# Minibinder variants against a Bacteroidota DUF1579 domain-containing protein

Target sequence: MKILWVISAVLILSTSCTTQGKEKTAETAGLNHMTKDYGSLGKDAPKETEQWGQLAGEWECISKDLDRRDKENPQWYSNRATWQWEYVLGGHAVLNRYWQEDNSPNPVTKDFFATGIFIFNPKTSLWEAVVLNTRAHRISSKFQASFKDGKIEMHDGSGTWLVTFFNIKKNSFDWKYEVLKEDGGWKSISEISAKRKHKIGEFNI

Starting binder: MTEKEKKLYALLKARRKFMATIPKSNDPDYLKLLEKLKSIIDEIEEKGVTKENTKKFFDALDDLHTEHRKNFVS

The two are predicted to dock like this:
């Protein structure tokens, strides 16, 4: 061990010449690890915060949306989206950032950006959420969500729509927006498939 | 009153309550759909449930939530 550290003393001189280039690359990769951090569960946070916090990271998404402008011939359109989830408030809450590229001929969905903050309420055992977006420029209704059987279900208490995060795995999940049908069943009008995006240089160390 | 009708009236009341508490959107298409849905709820509450006005309600609800999805964090 000490003999290997004598090599390190020689490497100090090499470090100023050779290591500066290599350590710059390696430290840049280490800085990439340090500069993008989606956070972690807070020390004193409810453990249930991980129910949504397991999504921390960046996700490449395909969004499918039902276009009903022609009610005689409704069409599904696919779009690319990016979804980020991050622990915030000292790891007691999660925040998302969502933006969707609009590749459809419909200009209404251009430049959509959204965010929301989600916190688990241990008194009710429900999540509570407040959301914002660039189309409405207002606080949406207060939403509630719960985790059951590996799924997150979110709603506003109206009983008329339902959002579900499902098939949640380490590197993928699915999402759907459903509307209540007359027969009491649910009808999907929007779907997202998400795959975790891997950071370049994340594992150089 | 049938169980279906009881459920429909509960949905109408819940929907009206939430629409009254939501700040107005900057999207004029959403506002038009909201006013249409309110008008249909008023019709059903005044005149009672029919097959025709039930269908109008769920068709309007589909339109409203299609637009809500565009204004909603996923």
């Amino acid at each position: 061990m000490k003999i290997l550290w004598v090599i390190s003393a020689v490497l100090i001189l090499s470090t100023s010449c050779t290591t500066q280039g290599k350590e710059k690359t390696a430290e840049t990769a280490g800085l990439n690890h340090m500069t993008k951090d989606y956070g972690s569960l807070g020390k004193d946070a409810p453990k249930e915060t991980e129910q949504w916090g397991q999504l921390a990271g960046e996700w490449e998404c395909i969004s499918k949306d039902l276009d009903r402008r022609d009610k005689e011939n409704p069409q599904w359109y696919s779009n690319r989206a990016t979804w980020q989830w991050e622990y915030v408030l000292g790891g007691h809450a999660v925040l998302n950032r969502y933006w969707q590229e609009d590749n459809s001929p419909n200009p209404v969905t251009k430049d959509f950006f959204a965010t929301g903050i989600f916190i688990f309420n241990p008194k009710t055992s429900l999540w509570e959420a407040v959301v914002l977006n660039t189309r409405a420029h207002r606080i949406s209704s207060k939403f509630q969500a719960s985790f059951k059987d590996g799924k997150i279900e979110m709603h506003d208490g109206s009983g008329t729509w339902l959002v579900t995060f499902f098939n949640i795995k380490k590197n993928s999940f699915d999402w759907k927006y459903e509307v209540l049908k007359e027969d009491g069943g649910w009808k999907s009008i929007s779907e997202i498939s998400a795959k975790r995006k891997h950071k370049i240089g994340e594992f150089n160390i | 009153m049938t169980e279906k009708e009881k459920k429909l009236y509960a949905l109408l009341k819940a929907r009206r309550k939430f629409m009254a508490t939501i700040p107005k959107s900057n999207d004029p298409d959403y506002l038009k759909l909201l006013e249409k849905l309110k008008s249909i709820i008023d019709e059903i509450e005044e005149k009672g449930v029919t097959k025709e006005n039930t269908k109008k309600f769920f068709d309007a609800l589909d339109d409203l939530h299609t637009e809500h999805r565009k204004n909603f964090v996923s």

All structures and binding effects described here, however plausible, were computed rather than measured.

## 1. Phe18→Tyr

Phe18, in the binder's first helix, rested against target Asp156 and Ser158. The predicted verdict on Phe18→Tyr was neutral, and the starting design stayed. Tyrosine preserved those contacts and added hydrogen bonds to target Ser141 and Asp156, which perhaps only repaid the cost of displacing water.

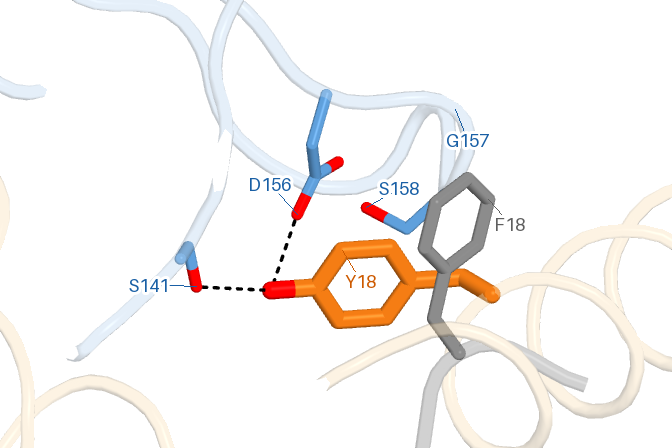
Phe18→Tyr beside target Ser141, Asp156 and Ser158, with the old side chain gray, the new one orange and target residues blue. The close-ups each come from a single predicted structure, whose polar contacts are dashed; the text goes by what most predictions agree on, which may be fewer bonds.

## 2. His65→Thr/Val73→Ile

Binder His65, in helix 3, hydrogen-bonded to target Thr160 and Tyr177, while Val73 in the tail touched target Ala114. Against the best design so far, His65→Thr/Val73→Ile tied on predicted affinity and was dropped. The binder shifted, with Thr65 hydrogen-bonding to target Arg68 and Ile73 meeting target Trp83, Tyr98, Phe112 and Trp175. These gains may have offset the lost histidine bonds.

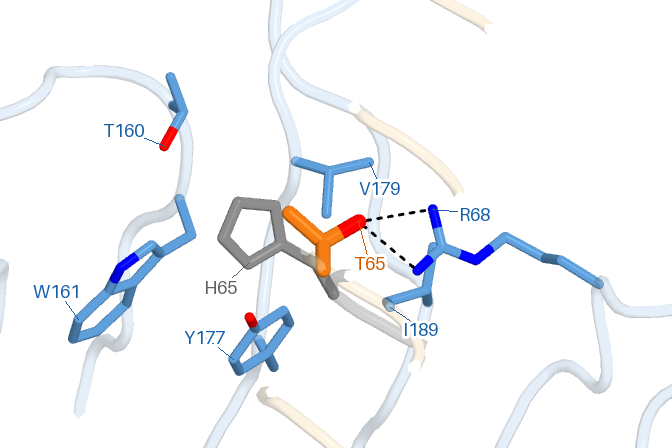
His65→Thr among target Arg68, Thr160, Trp161 and Tyr177.

## 3. Pro23→Val

Pro23, in a binder loop, only grazed target Arg138. In the model, Pro23→Val appeared neutral for binding and was not kept. Valine found no lasting partner, suggesting that this position contributed little.

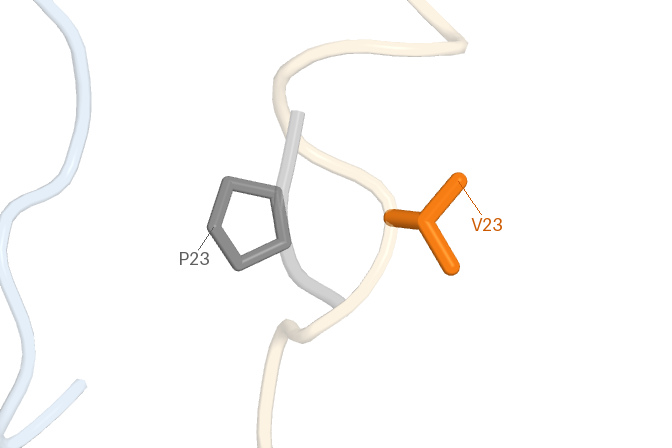
Pro23→Val, with the old binder overlaid on the new pose and no target residue near enough to draw.

## 4. Leu11→Lys/Phe72→Gln

Binder Leu11, in helix 1, touched target Leu180, and Phe72, ending helix 3, sat among target Phe143, Met154, Trp161, Val163 and Tyr177. The bottom line on Leu11→Lys/Phe72→Gln was far poorer predicted binding, and it was discarded. The complex could not be modelled reliably. Polar groups probably suited these hydrophobic surfaces badly, though either mutation could have been responsible.

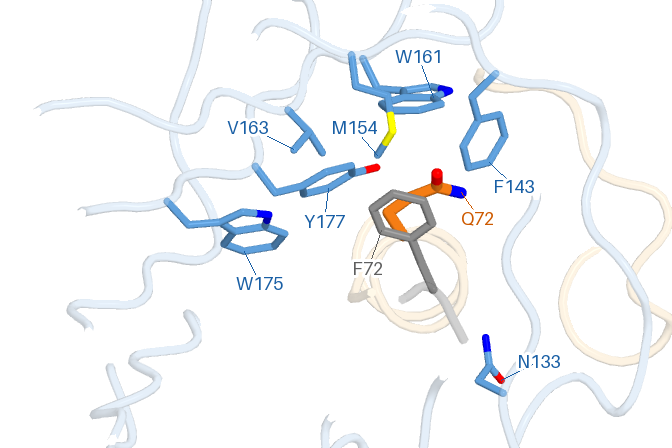
Phe72→Gln with target Phe143, Met154, Trp161 and Tyr177.

## 5. Ser74→Tyr

Ser74, the binder's last residue, lay against target Trp83 and Trp175. The verdict on Ser74→Tyr was a predicted gain, and it was carried forward. Tyrosine contacted target Tyr98, Phe112 and Ala114, with a backbone hydrogen bond to target Asn96. Its ring likely covered this aromatic surface better than a small serine could.

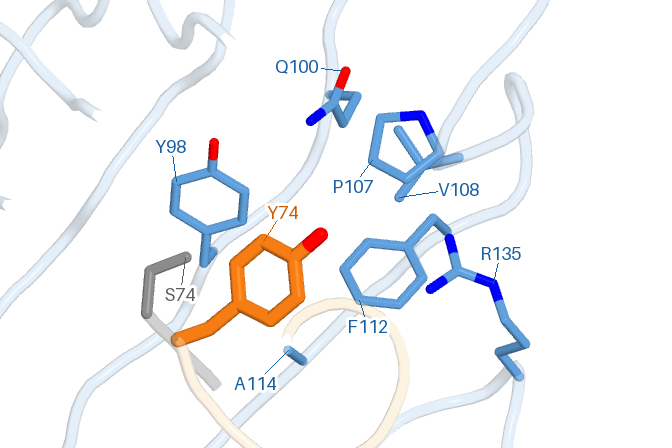
Ser74→Tyr beside target Tyr98, Phe112 and Ala114.

## 6. Phe58→Tyr/Phe72→Leu

In binder helix 3, Phe58 touched target Lys181 and Glu182, while Phe72 now lay against target Arg138 and Ser140. Against the best design so far, Phe58→Tyr/Phe72→Leu lost heavily on computed affinity and was dropped. Tyr58 kept the same neighbors, whereas Leu72 moved to target Phe143, Trp161 and Tyr177. These reasonable-looking contacts did not explain the loss.

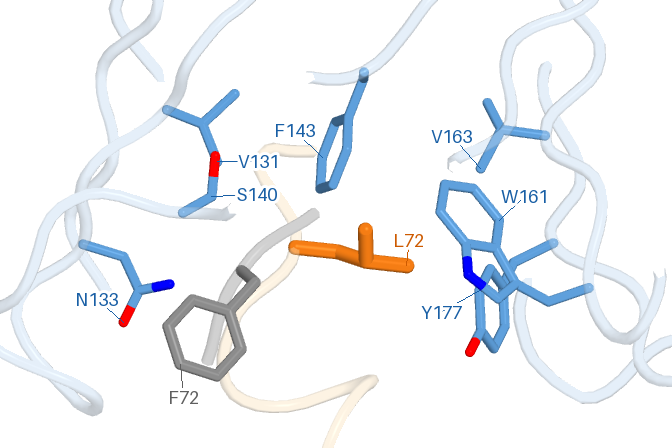
Phe72→Leu among target Ser140, Phe143, Trp161 and Tyr177.

## 7. Asp62→Glu

Binder Asp62, in helix 3, touched target Arg68 and formed a salt bridge with target Lys187. Asp62→Glu appeared to boost modelled binding and was kept. Glutamate formed salt bridges with both residues, probably because its extra methylene gave the charge more reach.

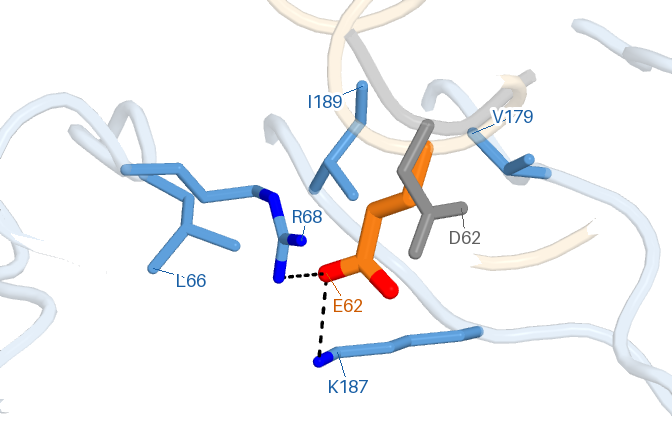
Asp62→Glu with target Arg68 and Lys187.

## 8. Glu62→Asp/Asp63→Gln

Binder Glu62 paired with target Arg68 and Lys187, and its neighbor Asp63 with target Arg68 and Lys71. Glu62→Asp/Asp63→Gln came out with far poorer predicted binding and was rejected. No dependable binding arrangement emerged. Shortening one acid and neutralizing the other plausibly undermined the hold on this basic patch.

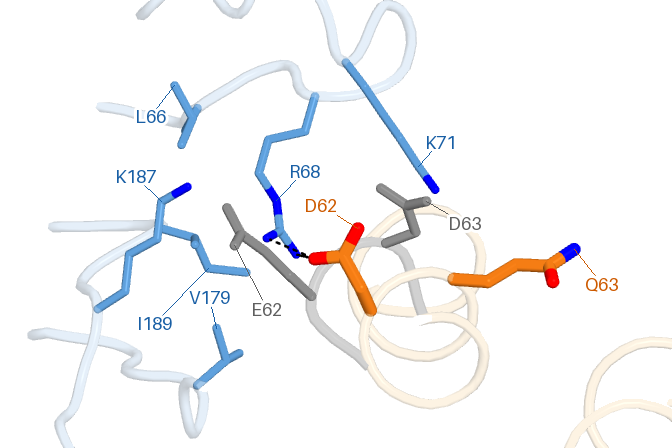
Glu62→Asp/Asp63→Gln with target Arg68, Lys71 and Lys187.

## 9. Phe18→Lys/Asp27→Thr

Binder Phe18 covered target Asp156, Gly157 and Ser158, and loop residue Asp27 formed a salt bridge with target Arg135. The verdict on Phe18→Lys/Asp27→Thr was a predicted loss, so neither was kept. Lys18 hydrogen-bonded to the backbone of target Asp156, but Thr27 only brushed Arg135, and binder Val73 lost contact with target Phe143, Trp161 and Tyr177. The missing ring, salt bridge or tail contacts could each have mattered.

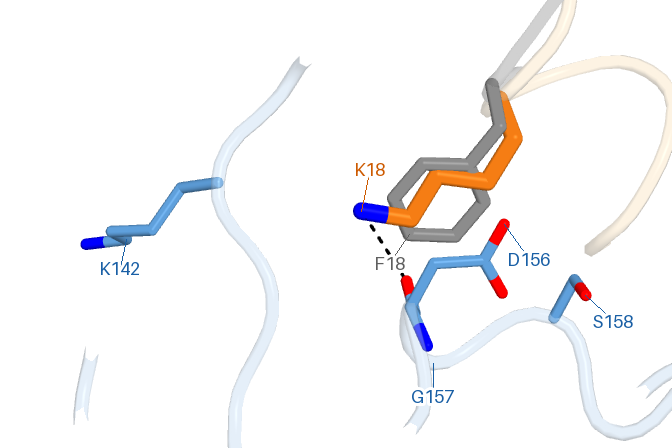
Phe18→Lys beside target Asp156, Gly157 and Ser158.

## 10. Arg15→Phe/Arg69→Lys

Binder Arg15, in helix 1, formed a salt bridge with target Asp156, as Arg69, in helix 3, did with target Asp65. Against the best design so far, Arg15→Phe/Arg69→Lys won on predicted affinity, and both were retained. Phe15 settled against target Ser158 and Thr160, while Lys69 preserved the salt bridge and contacts with target Trp175, Tyr177 and Ser190. The ring's new packing may have helped, but neither mutation was tested alone.

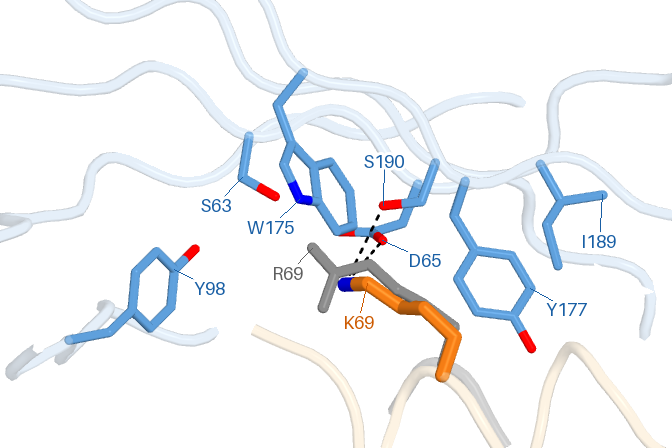
Arg69→Lys with target Asp65, Trp175, Tyr177 and Ser190.

## 11. Thr54→Val/Glu62→Asp

In binder helix 3, Thr54 touched target Glu182, and Glu62 lay along target Arg68, Lys187 and Ile189. Thr54→Val/Glu62→Asp appeared to compromise predicted binding severely and was dropped. Val54 still touched Glu182. Asp62 kept the salt bridges but lost its packing against Lys187 and Ile189, and binder Asp59 lost its salt bridges to target Arg68 and Lys71. Given design 7, the shorter acid was the likelier cause.

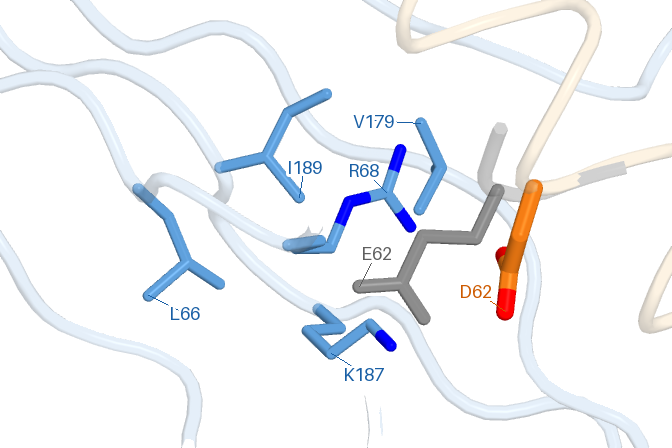
Glu62→Asp with target Arg68, Lys187 and Ile189.

## 12. Asn26→Ser/Asp27→Pro

Binder loop residues Asn26 and Asp27 now made only glancing contact with target Arg138. The bottom line on Asn26→Ser/Asp27→Pro was improved binding in the model, and both were adopted. Ser26 remained at the fringe, while Pro27 rested on target Ala136. Proline may also have stiffened the loop, although its share of the gain could not be separated.

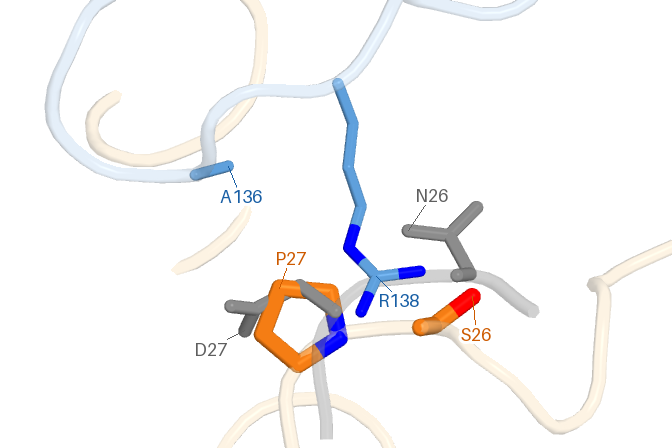
Asn26→Ser/Asp27→Pro near target Ala136 and Arg138.

## 13. Phe72→Val/Val73→Asp

Binder Phe72 touched target Arg138 and Ser140, and Val73 nestled against target Phe143, Trp175 and Tyr177. The verdict on Phe72→Val/Val73→Asp was a large predicted loss, and it was discarded. The binder moved, leaving Val72 skimming target Asn133 and Asp73 against target Val131. Removing a ring and bringing a charge to an aromatic surface were both plausible costs.

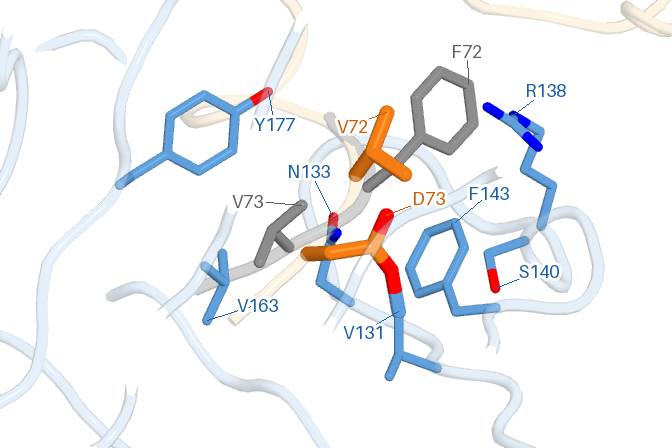
Phe72→Val/Val73→Asp among target Val131, Asn133, Arg138 and Phe143.

## 14. Lys70→Tyr/Tyr74→Phe

Binder Lys70, in helix 3, sat against the like-charged target Arg135, while Tyr74 hydrogen-bonded to target Asn96 amid aromatic residues. Against the best design so far, Lys70→Tyr/Tyr74→Phe lost on expected affinity and was not kept. Tyr70 met target Phe112 and Arg135, and Phe74 stayed among the aromatics without the Asn96 bond. The missing hydroxyl offered one explanation, and added bulk at position 70 another.

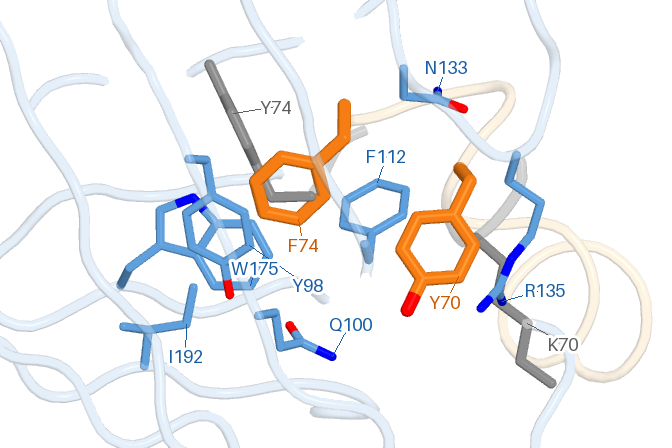
Lys70→Tyr/Tyr74→Phe with target Tyr98, Phe112, Arg135 and Trp175.

## 15. Asp63→Val

Binder Asp63 formed salt bridges from helix 3 to target Arg68 and Lys71. Asp63→Val appeared to compromise computed binding and was rejected. Valine made no consistent contact, and binder Asp59 also lost interactions with those residues, suggesting that Asp63 helped organize a wider charged network.

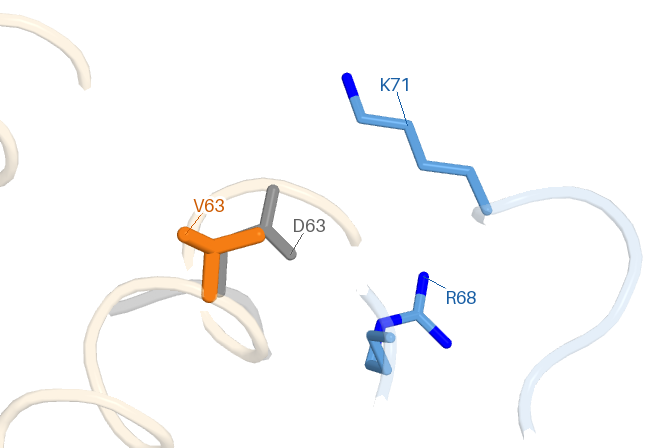
Asp63→Val beside target Arg68 and Lys71.

## 16. Lys69→Phe

Binder Lys69 paired with target Asp65 and lay against target Tyr177 and Ser190. Lys69→Phe came out with poorer predicted binding, so lysine stayed. The ring turned toward target Phe143 and Trp161, while binder Lys70 took over the Asp65 salt bridge. This rearrangement apparently did not make up for removing the positive charge at position 69.

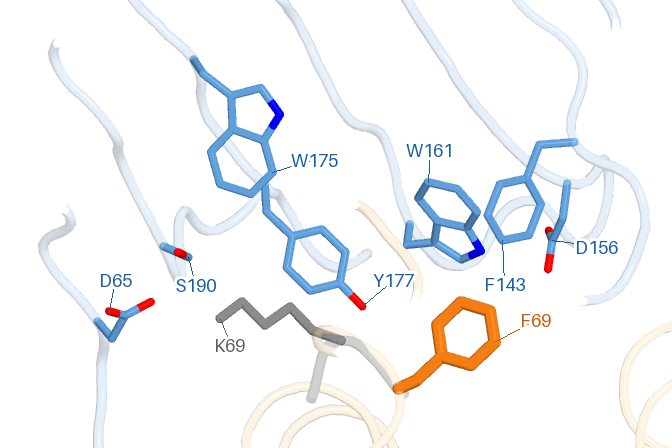
Lys69→Phe among target Asp65, Phe143, Trp161 and Tyr177.

## The best design overall

Design 12 ranked highest, with predicted binding far better than the start. It carried Arg15→Phe/Asn26→Ser/Asp27→Pro/Asp62→Glu/Arg69→Lys/Ser74→Tyr.

Final binder: MTEKEKKLYALLKAFRKFMATIPKSSPPDYLKLLEKLKSIIDEIEEKGVTKENTKKFFDALEDLHTEHKKNFVY

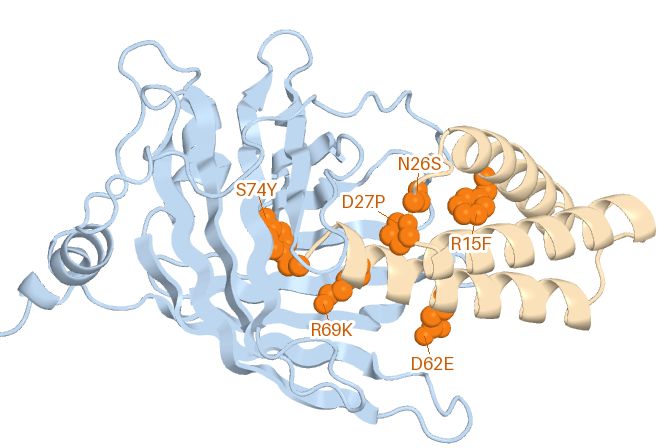
The final complex, with the target pale blue, the binder pale orange and side chains that differ from the start as orange spheres.

## What this target wants from a binder

The predictions favored an interface carried by helix 3 and the tail. Binder Asp59, Glu62 and Asp63 matched the target's basic patch of Arg68, Lys71 and Lys187, with the longer acid preferred at position 62. A positive side chain at binder position 69 suited target Asp65.

At the binder's end, the favored residues were Phe72 against target Arg138 and Ser140, hydrophobic Val73 against target Phe143, Trp175 and Tyr177, and Tyr74, which combined aromatic packing with a hydrogen bond to target Asn96. Aromatic rings at binder positions 15 and 18 covered the target loop from Asp156 to Thr160, and binder Pro27 met target Ala136, though support for Phe15 and Pro27 came only from paired mutations.

The predictions argued against shortening binder Glu62, neutralizing Asp63 or Lys69, and putting charges in place of hydrophobic contacts, the last tested only in combination. Every design that replaced binder Phe72 also fared far worse, although each carried a second mutation.